# Designing a minibinder against a PqqD family protein

The target was a bacterial PqqD family protein.

Target sequence: MKIKENITIKQIGDESILVANDGQQISYTRVISLNSSAEFLIAGSFGNDFTVEDWAERLAERYGIDRSRAMADARALVDKLIQAGVLYE

Starting binder sequence: QEEKALLKSESKEALLFIYRLLARAFPGEPPEPATRIFFVLIFKYGMKNPEKLANIFIKIVIEENKIPDPEKFLKEQRETFERYKNNPEKYRTI

In silico complex, binder last:
């Protein structure tokens, strides 16, 4: 999986906002507030291929949660991002 | 959070400040991102009258940007607002 190239993260005060920029005329069909774990994973993944397992490992290391919980959380996040049109599968 | 407190005040001054903060995040871009982010925030923070706040904010955007066709812009942003209102799992927080 890979994050689409038209995706950026903007910091607005304390909010991390994911935006899709289609570039030409009207660009902003995706505007999503990110929690800190979603920001952590997405910000570290621009330009790279990744798996759900890669994200689960990063969550387990960063937050000290067991691998089963990290895998469930990573899967849930990936599914939401696919549904929002943020990822290439 | 400071943004949440400003929104809770529901004052036009606070909404204008929030608009200017959002607009600076997208220099040289059209105004639609600011309105969409504002919609996400008013739903995230559980504002009592999100439709009223959205209408005031859209009017601020129209005035600040001298939108050439304000009726078309208002219609488009109202449609976006309704989409966000009716699809909370898709448009709020991930």

All structures and binding effects described here were predicted by computation, and none was measured in the laboratory.

## Helices facing target K10 to E15

Trial 1 made the substitution Y45H in the binder's helix 3, where the tyrosine hydrogen-bonded to target E15. The modelled interface was about as good as before, and the starting sequence remained the working design. H45 also hydrogen-bonded to target E15, which suggested that either ring could fill this role.

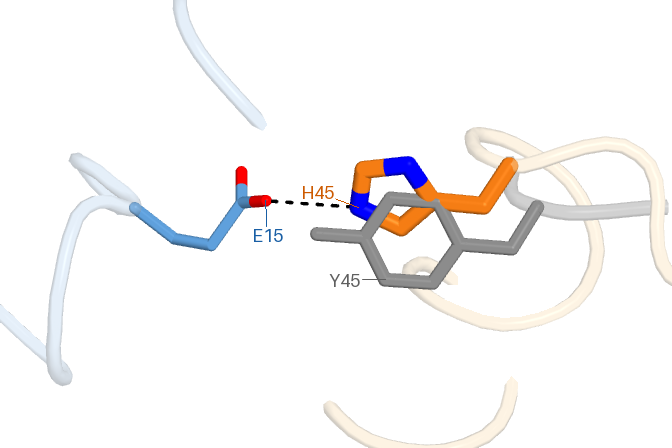
Binder substitution Y45H beside target E15, with the old side chain in gray, the new one in orange and the target residue in blue. Each close-up shows one of several predicted models, with close polar atoms joined by dashes; some don't hold up in repeat predictions, and the text doesn't count them.

Trial 2 combined A25E, E32D and K44A. Binder A25 lay against target I12 and made a backbone hydrogen bond to target K10, while binder E32 had no lasting contact. Binder K44 rested on target E15, formed a salt bridge with it and hydrogen-bonded to target S33. The variant underperformed in silico and was dropped. It could not be placed reliably on the target, so its contacts were unknown. Losing the salt bridge or putting a charge beside hydrophobic target I12 may have hurt, but the trial did not separate the substitutions.

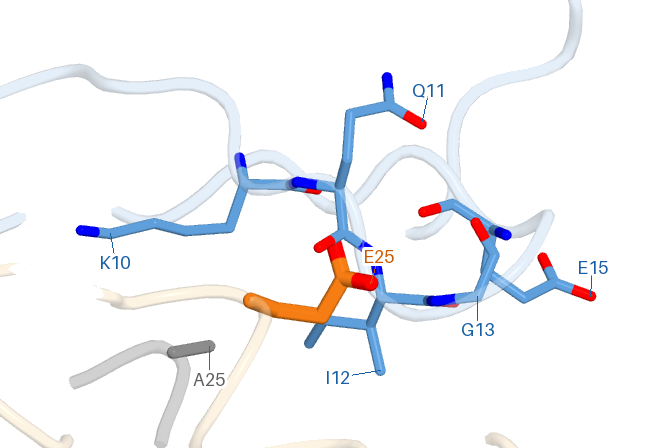
Binder substitution A25E near target K10, I12 and E15, with the variant laid onto the earlier design's pose.

Trial 3 introduced E3L in helix 1. The glutamate touched target G13 and hydrogen-bonded to the backbone of target D14, close to that residue's own negative charge. The modelled interface improved, and E3L entered the working design. L3 lay against target I12 and E15 and made a backbone hydrogen bond to target D14. Leucine probably helped both by removing a repulsion and by adding a nonpolar contact.

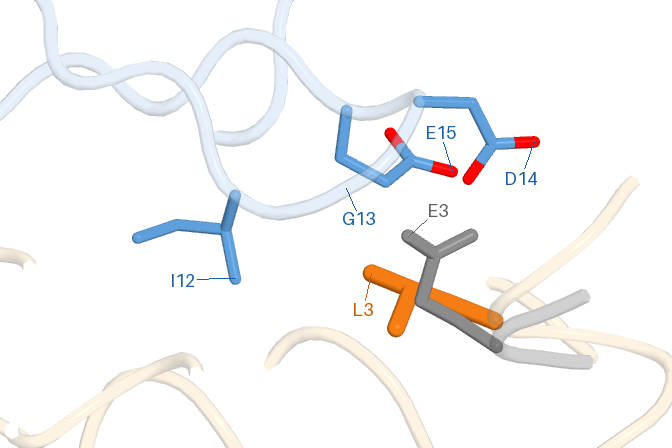
Binder substitution E3L with target I12, G13, D14 and E15.

## The terminal loops and the patch around target I12

Trial 4 tested I94F at the binder's C-terminus. The isoleucine sat among target I32, L77, K80 and L81, and its main chain hydrogen-bonded to those of target S33 and N35. Performance in silico was essentially unchanged, so I94 stayed. F94 kept the main-chain pairing, added a hydrogen bond to target N35 and reached target A84 in place of L77. This largely hydrophobic patch seemed to accept a ring without rewarding the extra bulk.

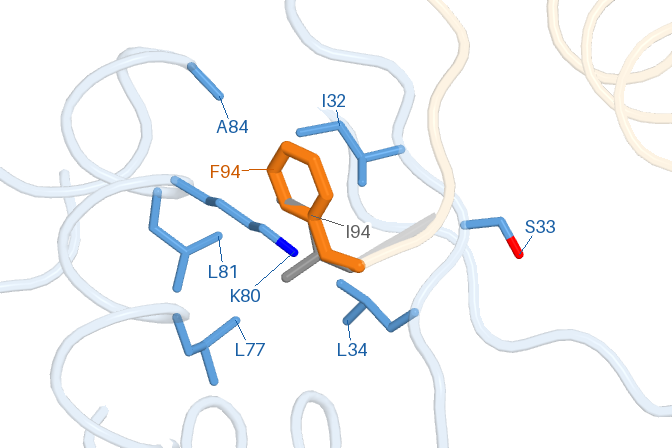
Binder substitution I94F among target I32, L77, K80, L81 and A84.

In trial 5, E2N replaced a glutamate that made a backbone hydrogen bond to target D14 and held a like charge near it. The variant matched the working design in silico and was not kept. N2 only grazed target D14, while binder Q1 gained a main-chain hydrogen bond to that residue. Any relief from removing the charge was apparently small, perhaps because a terminal loop can turn a side chain toward solvent.

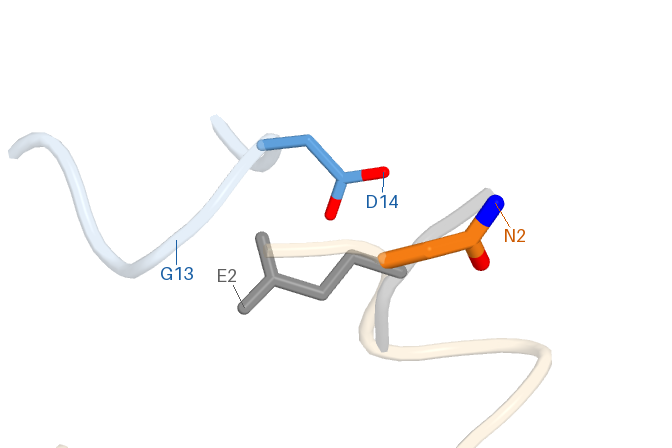
Binder substitution E2N next to target G13 and D14.

Trial 6 brought together E2A, L3S and L41F. Binder E2 and L3 each made a backbone hydrogen bond to target D14, and L3 also touched target I12 and E15. Binder L41 leaned on target E15 from helix 3. The modelled interface deteriorated, and the set was discarded. A2 and S3 both hydrogen-bonded to target D14, but the serine lost the leucine's packing, while F41 spread across target I12, E15 and I17. The missing leucine at position 3 was a plausible cause, although the other substitutions could have contributed.

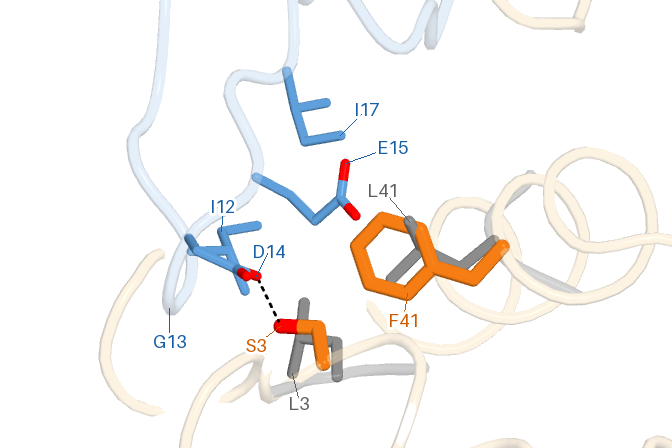
Binder substitutions L3S and L41F with target I12, D14, E15 and I17.

Trial 7, Y45F, removed the hydroxyl from a tyrosine that both touched and hydrogen-bonded to target E15. The modelled interface held steady, and Y45 was retained. F45 still lay against target E15 but made no hydrogen bond. Taken with Y45H, this implied that the bond contributed little.

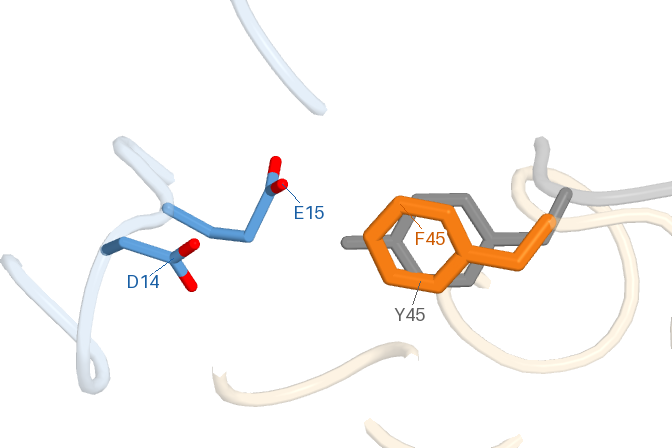
Binder substitution Y45F near target D14 and E15.

Trial 8 combined E2N, L22I and I94V. Binder E2 sat by target D14, binder L22 touched target I12, and binder I94 occupied the patch formed by target I32, L77, K80 and L81. This variant outperformed the working design in silico, and all three substitutions were carried forward. I22 and V94 kept their predecessors' partners, and N2 only brushed target D14. Elsewhere, binder Q1 paired with the backbone of target D14, and binder L3 and I37 gained contacts with target G13 and I12, respectively. Since E2N alone had made no difference, a better fit of one or both β-branched side chains may have mattered, but neither was tested alone.

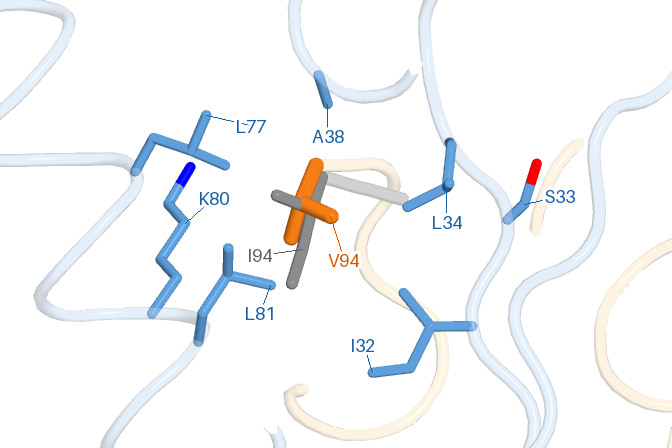
Binder substitution I94V among target I32, L77, K80 and L81.

Trial 9 made Q1V, L41K and E89N. Binder Q1 touched target G13 and paired with the backbone of target D14, binder L41 rested on target E15, and binder E89 had no consistent partner on the target. The variant underperformed by a wide margin in silico and was rejected. No dependable model of the complex emerged. A lysine near target E15 might have looked complementary, but position 41 was also within reach of hydrophobic target I12 and I17, where burying a charge could be costly. The other two substitutions could not be ruled out.

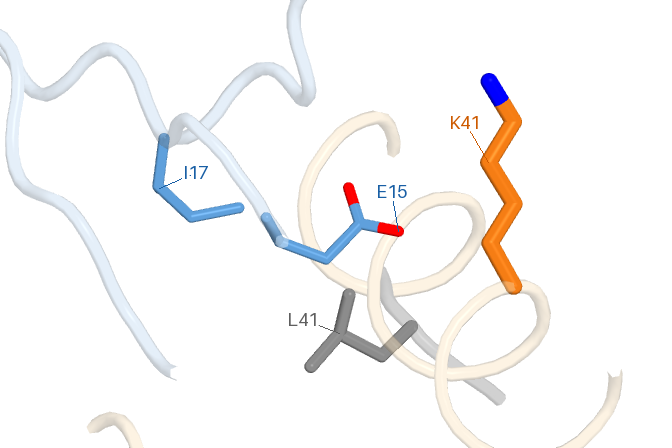
Binder substitution L41K near target E15 and I17, with the variant laid onto the earlier design's pose.

Trial 10 grouped L3Q, I37F and L41K. Binder L3 covered target I12, G13 and E15, binder I37 met target I12, Y28 and V31, and binder L41 touched target E15. The modelled interface deteriorated severely, leaving the working design as it was. The binder's placement was again too uncertain to reveal contacts. L41K was common to this trial and the previous one, which made it a suspect, though a polar residue at position 3 or a bulky ring at 37 could also have disrupted packing.

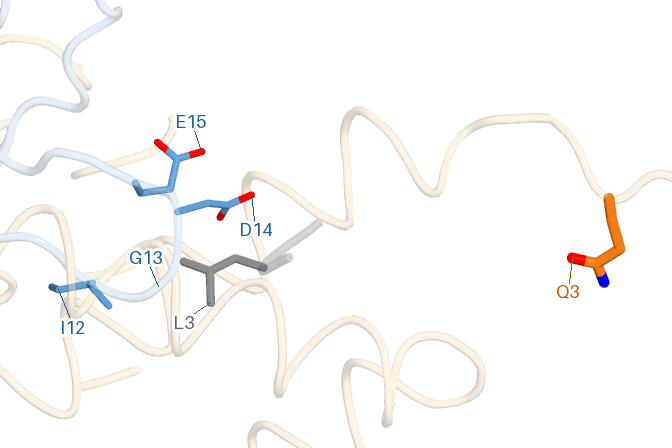
Binder substitution L3Q beside target I12 to E15, with the variant laid onto the earlier design's pose.

## Helix 3 opposite target V19 to V31

Trial 11 introduced P33L early in helix 3, where the proline lay against target Y28. The modelled interface improved greatly, and P33L joined the working design. L33 contacted target V19 instead, and its surroundings shifted: binder A25, F26 and E32 gained packing against target K10, I12 and I26, respectively. Some contacts disappeared, including the backbone hydrogen bond from binder A25 to target K10. Leucine probably reached hydrophobic surface on the target's strands that proline could not, and it may also have changed how the helix began.

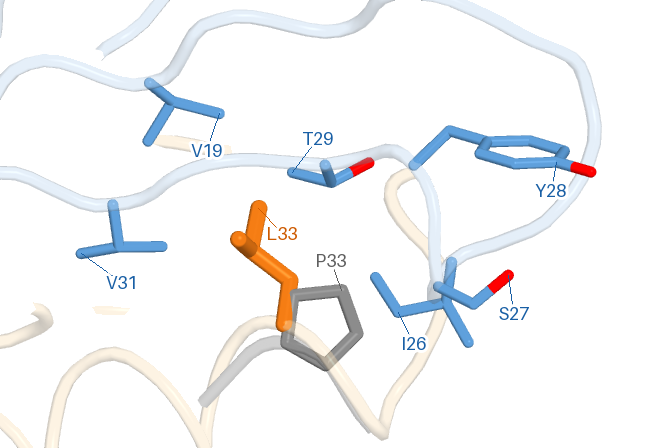
Binder substitution P33L with target V19, I26, Y28 and V31.

Trial 12 tested R36M. The arginine lay along target I26 and hydrogen-bonded to the backbone of target I26 and T29. The variant came out level in silico, and R36 remained. M36 gave up the hydrogen bonds but nestled against target I26, T29 and V31, so nonpolar contact may have compensated for them.

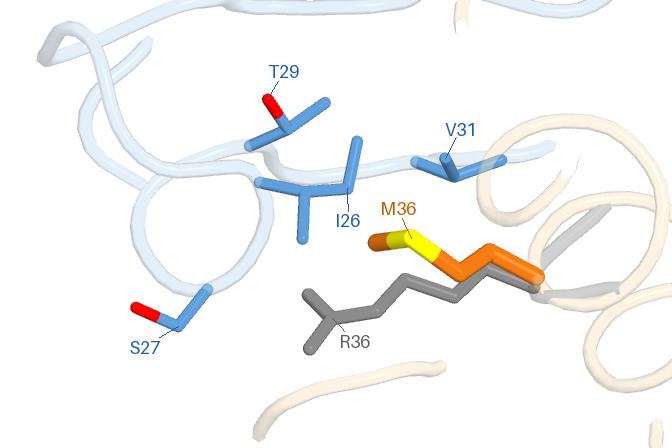
Binder substitution R36M with target I26, S27, T29 and V31.

In trial 13, L33R replaced the leucine resting on target V19. The result heavily underperformed the working design in silico, and L33 was kept. R33 still touched target V19 and also reached target I26, and further contacts appeared elsewhere, so lost contacts did not explain the decline. A likelier reason was the cost of drawing a charged group out of water and holding it against nonpolar side chains.

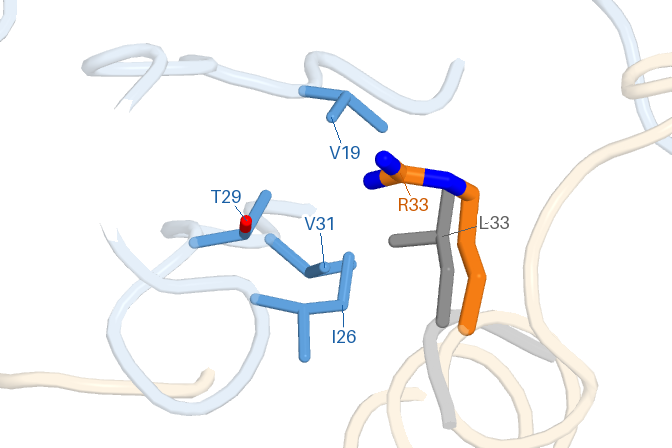
Binder substitution L33R with target V19, I26, T29 and V31.

Trial 14 combined L33V, R36V and V94H. Binder L33 touched target V19, and binder R36 engaged target I26 and T29. Binder V94 sat against target I32, L77 and L81 while pairing with the backbone of target S33 and N35. The modelled interface deteriorated, and none of the three was adopted. V33 still met target V19, and V36 touched target V31, which binder V40 no longer did. H94 lost both the hydrophobic patch and the backbone pairing, keeping only a glancing contact with target N35. Release of the C-terminus was a likely contributor, although the shorter side chains in helix 3 may have shared the blame.

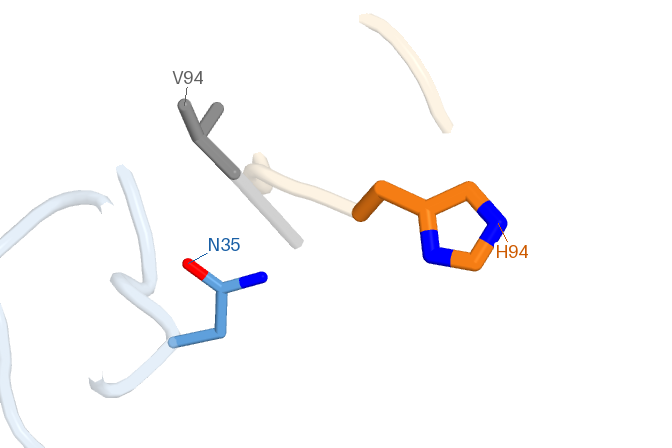
Binder substitution V94H near target N35, with the old binder laid onto the new pose.

## Contacts near target E15 and S33

Trial 15 made L3H, replacing the leucine that covered target I12, G13 and E15 and made a backbone hydrogen bond to target D14. Histidine underperformed in silico, so leucine stayed. H3 touched target G13 and hydrogen-bonded to the backbone of target I12, but its packing against target I12 and E15 was gone. Binder Q1 also lost its bond to target D14. As with glutamate and serine at this position, a polar contact seemed a poor exchange for leucine's nonpolar surface.

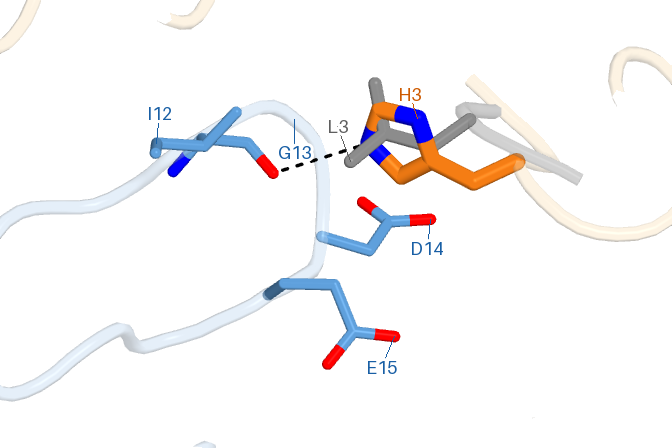
Binder substitution L3H with target I12, G13, D14 and E15.

Trial 16 tested Q1S, E51K and V94F. Binder Q1 paired with the backbone of target D14, binder E51 in helix 4 had no stable target contact, and binder V94 lay against target I32, L77 and L81. The modelled interface neither gained nor lost appreciably, and the working design stood. S1 scarcely reached target D14, and K51 remained unengaged. F94 preserved the backbone pairing with target S33 and N35 and contacted target I32, K80, L81 and A84, consistent with the tolerance for a ring seen in trial 4.

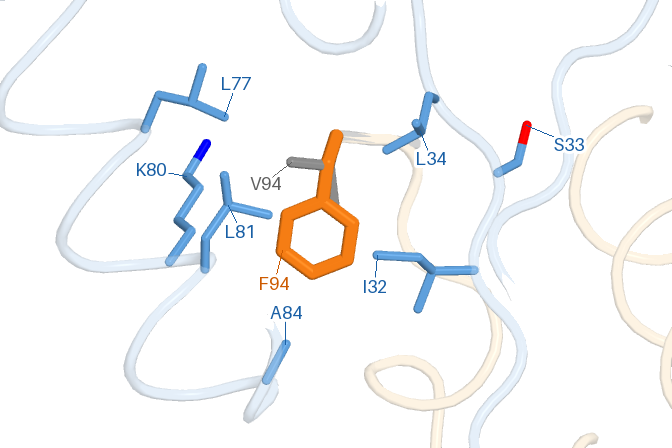
Binder substitution V94F among target I32, L77, K80, L81 and A84.

Trial 17 introduced K44Q. The lysine lay against target E15, formed a salt bridge with it and hydrogen-bonded to target S33. The two designs performed about equally in silico, and K44 was retained. Q44 hydrogen-bonded to both target E15 and S33, which suggested that a neutral polar link between them could stand in for the salt bridge.

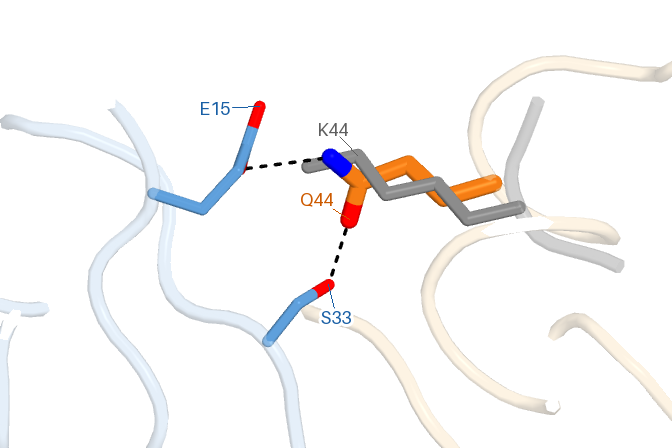
Binder substitution K44Q with target E15 and S33.

## The whole interface

The best design was the one from trial 11, carrying E2N, E3L, L22I, P33L and I94V. It far outperformed the starting design in silico, and its interface was predicted with confidence.

Final binder sequence: QNLKALLKSESKEALLFIYRLIARAFPGEPPELATRIFFVLIFKYGMKNPEKLANIFIKIVIEENKIPDPEKFLKEQRETFERYKNNPEKYRTV

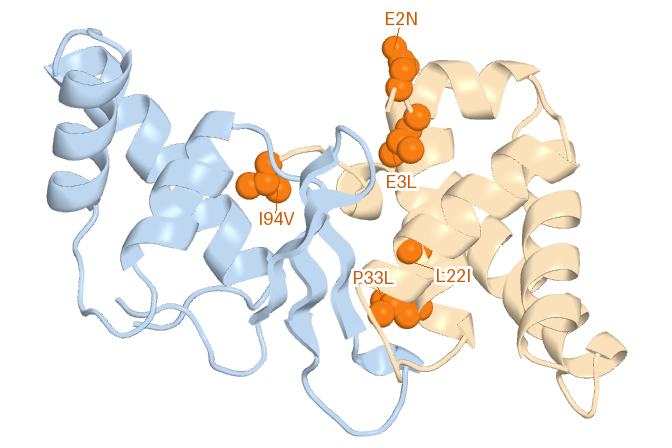
The whole final complex, with the target in pale blue, the binder in pale orange and the side chains that differ from the start as orange spheres.

Above all, the predictions favored nonpolar side chains over the hydrophobic face formed by target I12, I17, V19 and V31. The clearest evidence was for leucine at binder position 33, against target V19, and at position 3, against target I12. Binder I22, F26, I37 and V40 completed this cover, with L41 alongside, though none was varied alone. At position 94, the predictions favored a hydrophobic residue against target I32 and L81, with its backbone paired to target S33 and N35. Valine, isoleucine and phenylalanine all supported that arrangement.

The polar contacts were more permissive. Binder position 44 accepted lysine or glutamine linking target E15 and S33, position 45 accepted tyrosine, histidine or phenylalanine, and position 36 accepted arginine or methionine. The predictions disfavored arginine at position 33 and acidic or polar residues at position 3. Lysine at 41, histidine at 94, glutamate at 25 and alanine at 44 also looked best avoided, though each was tried only alongside other substitutions.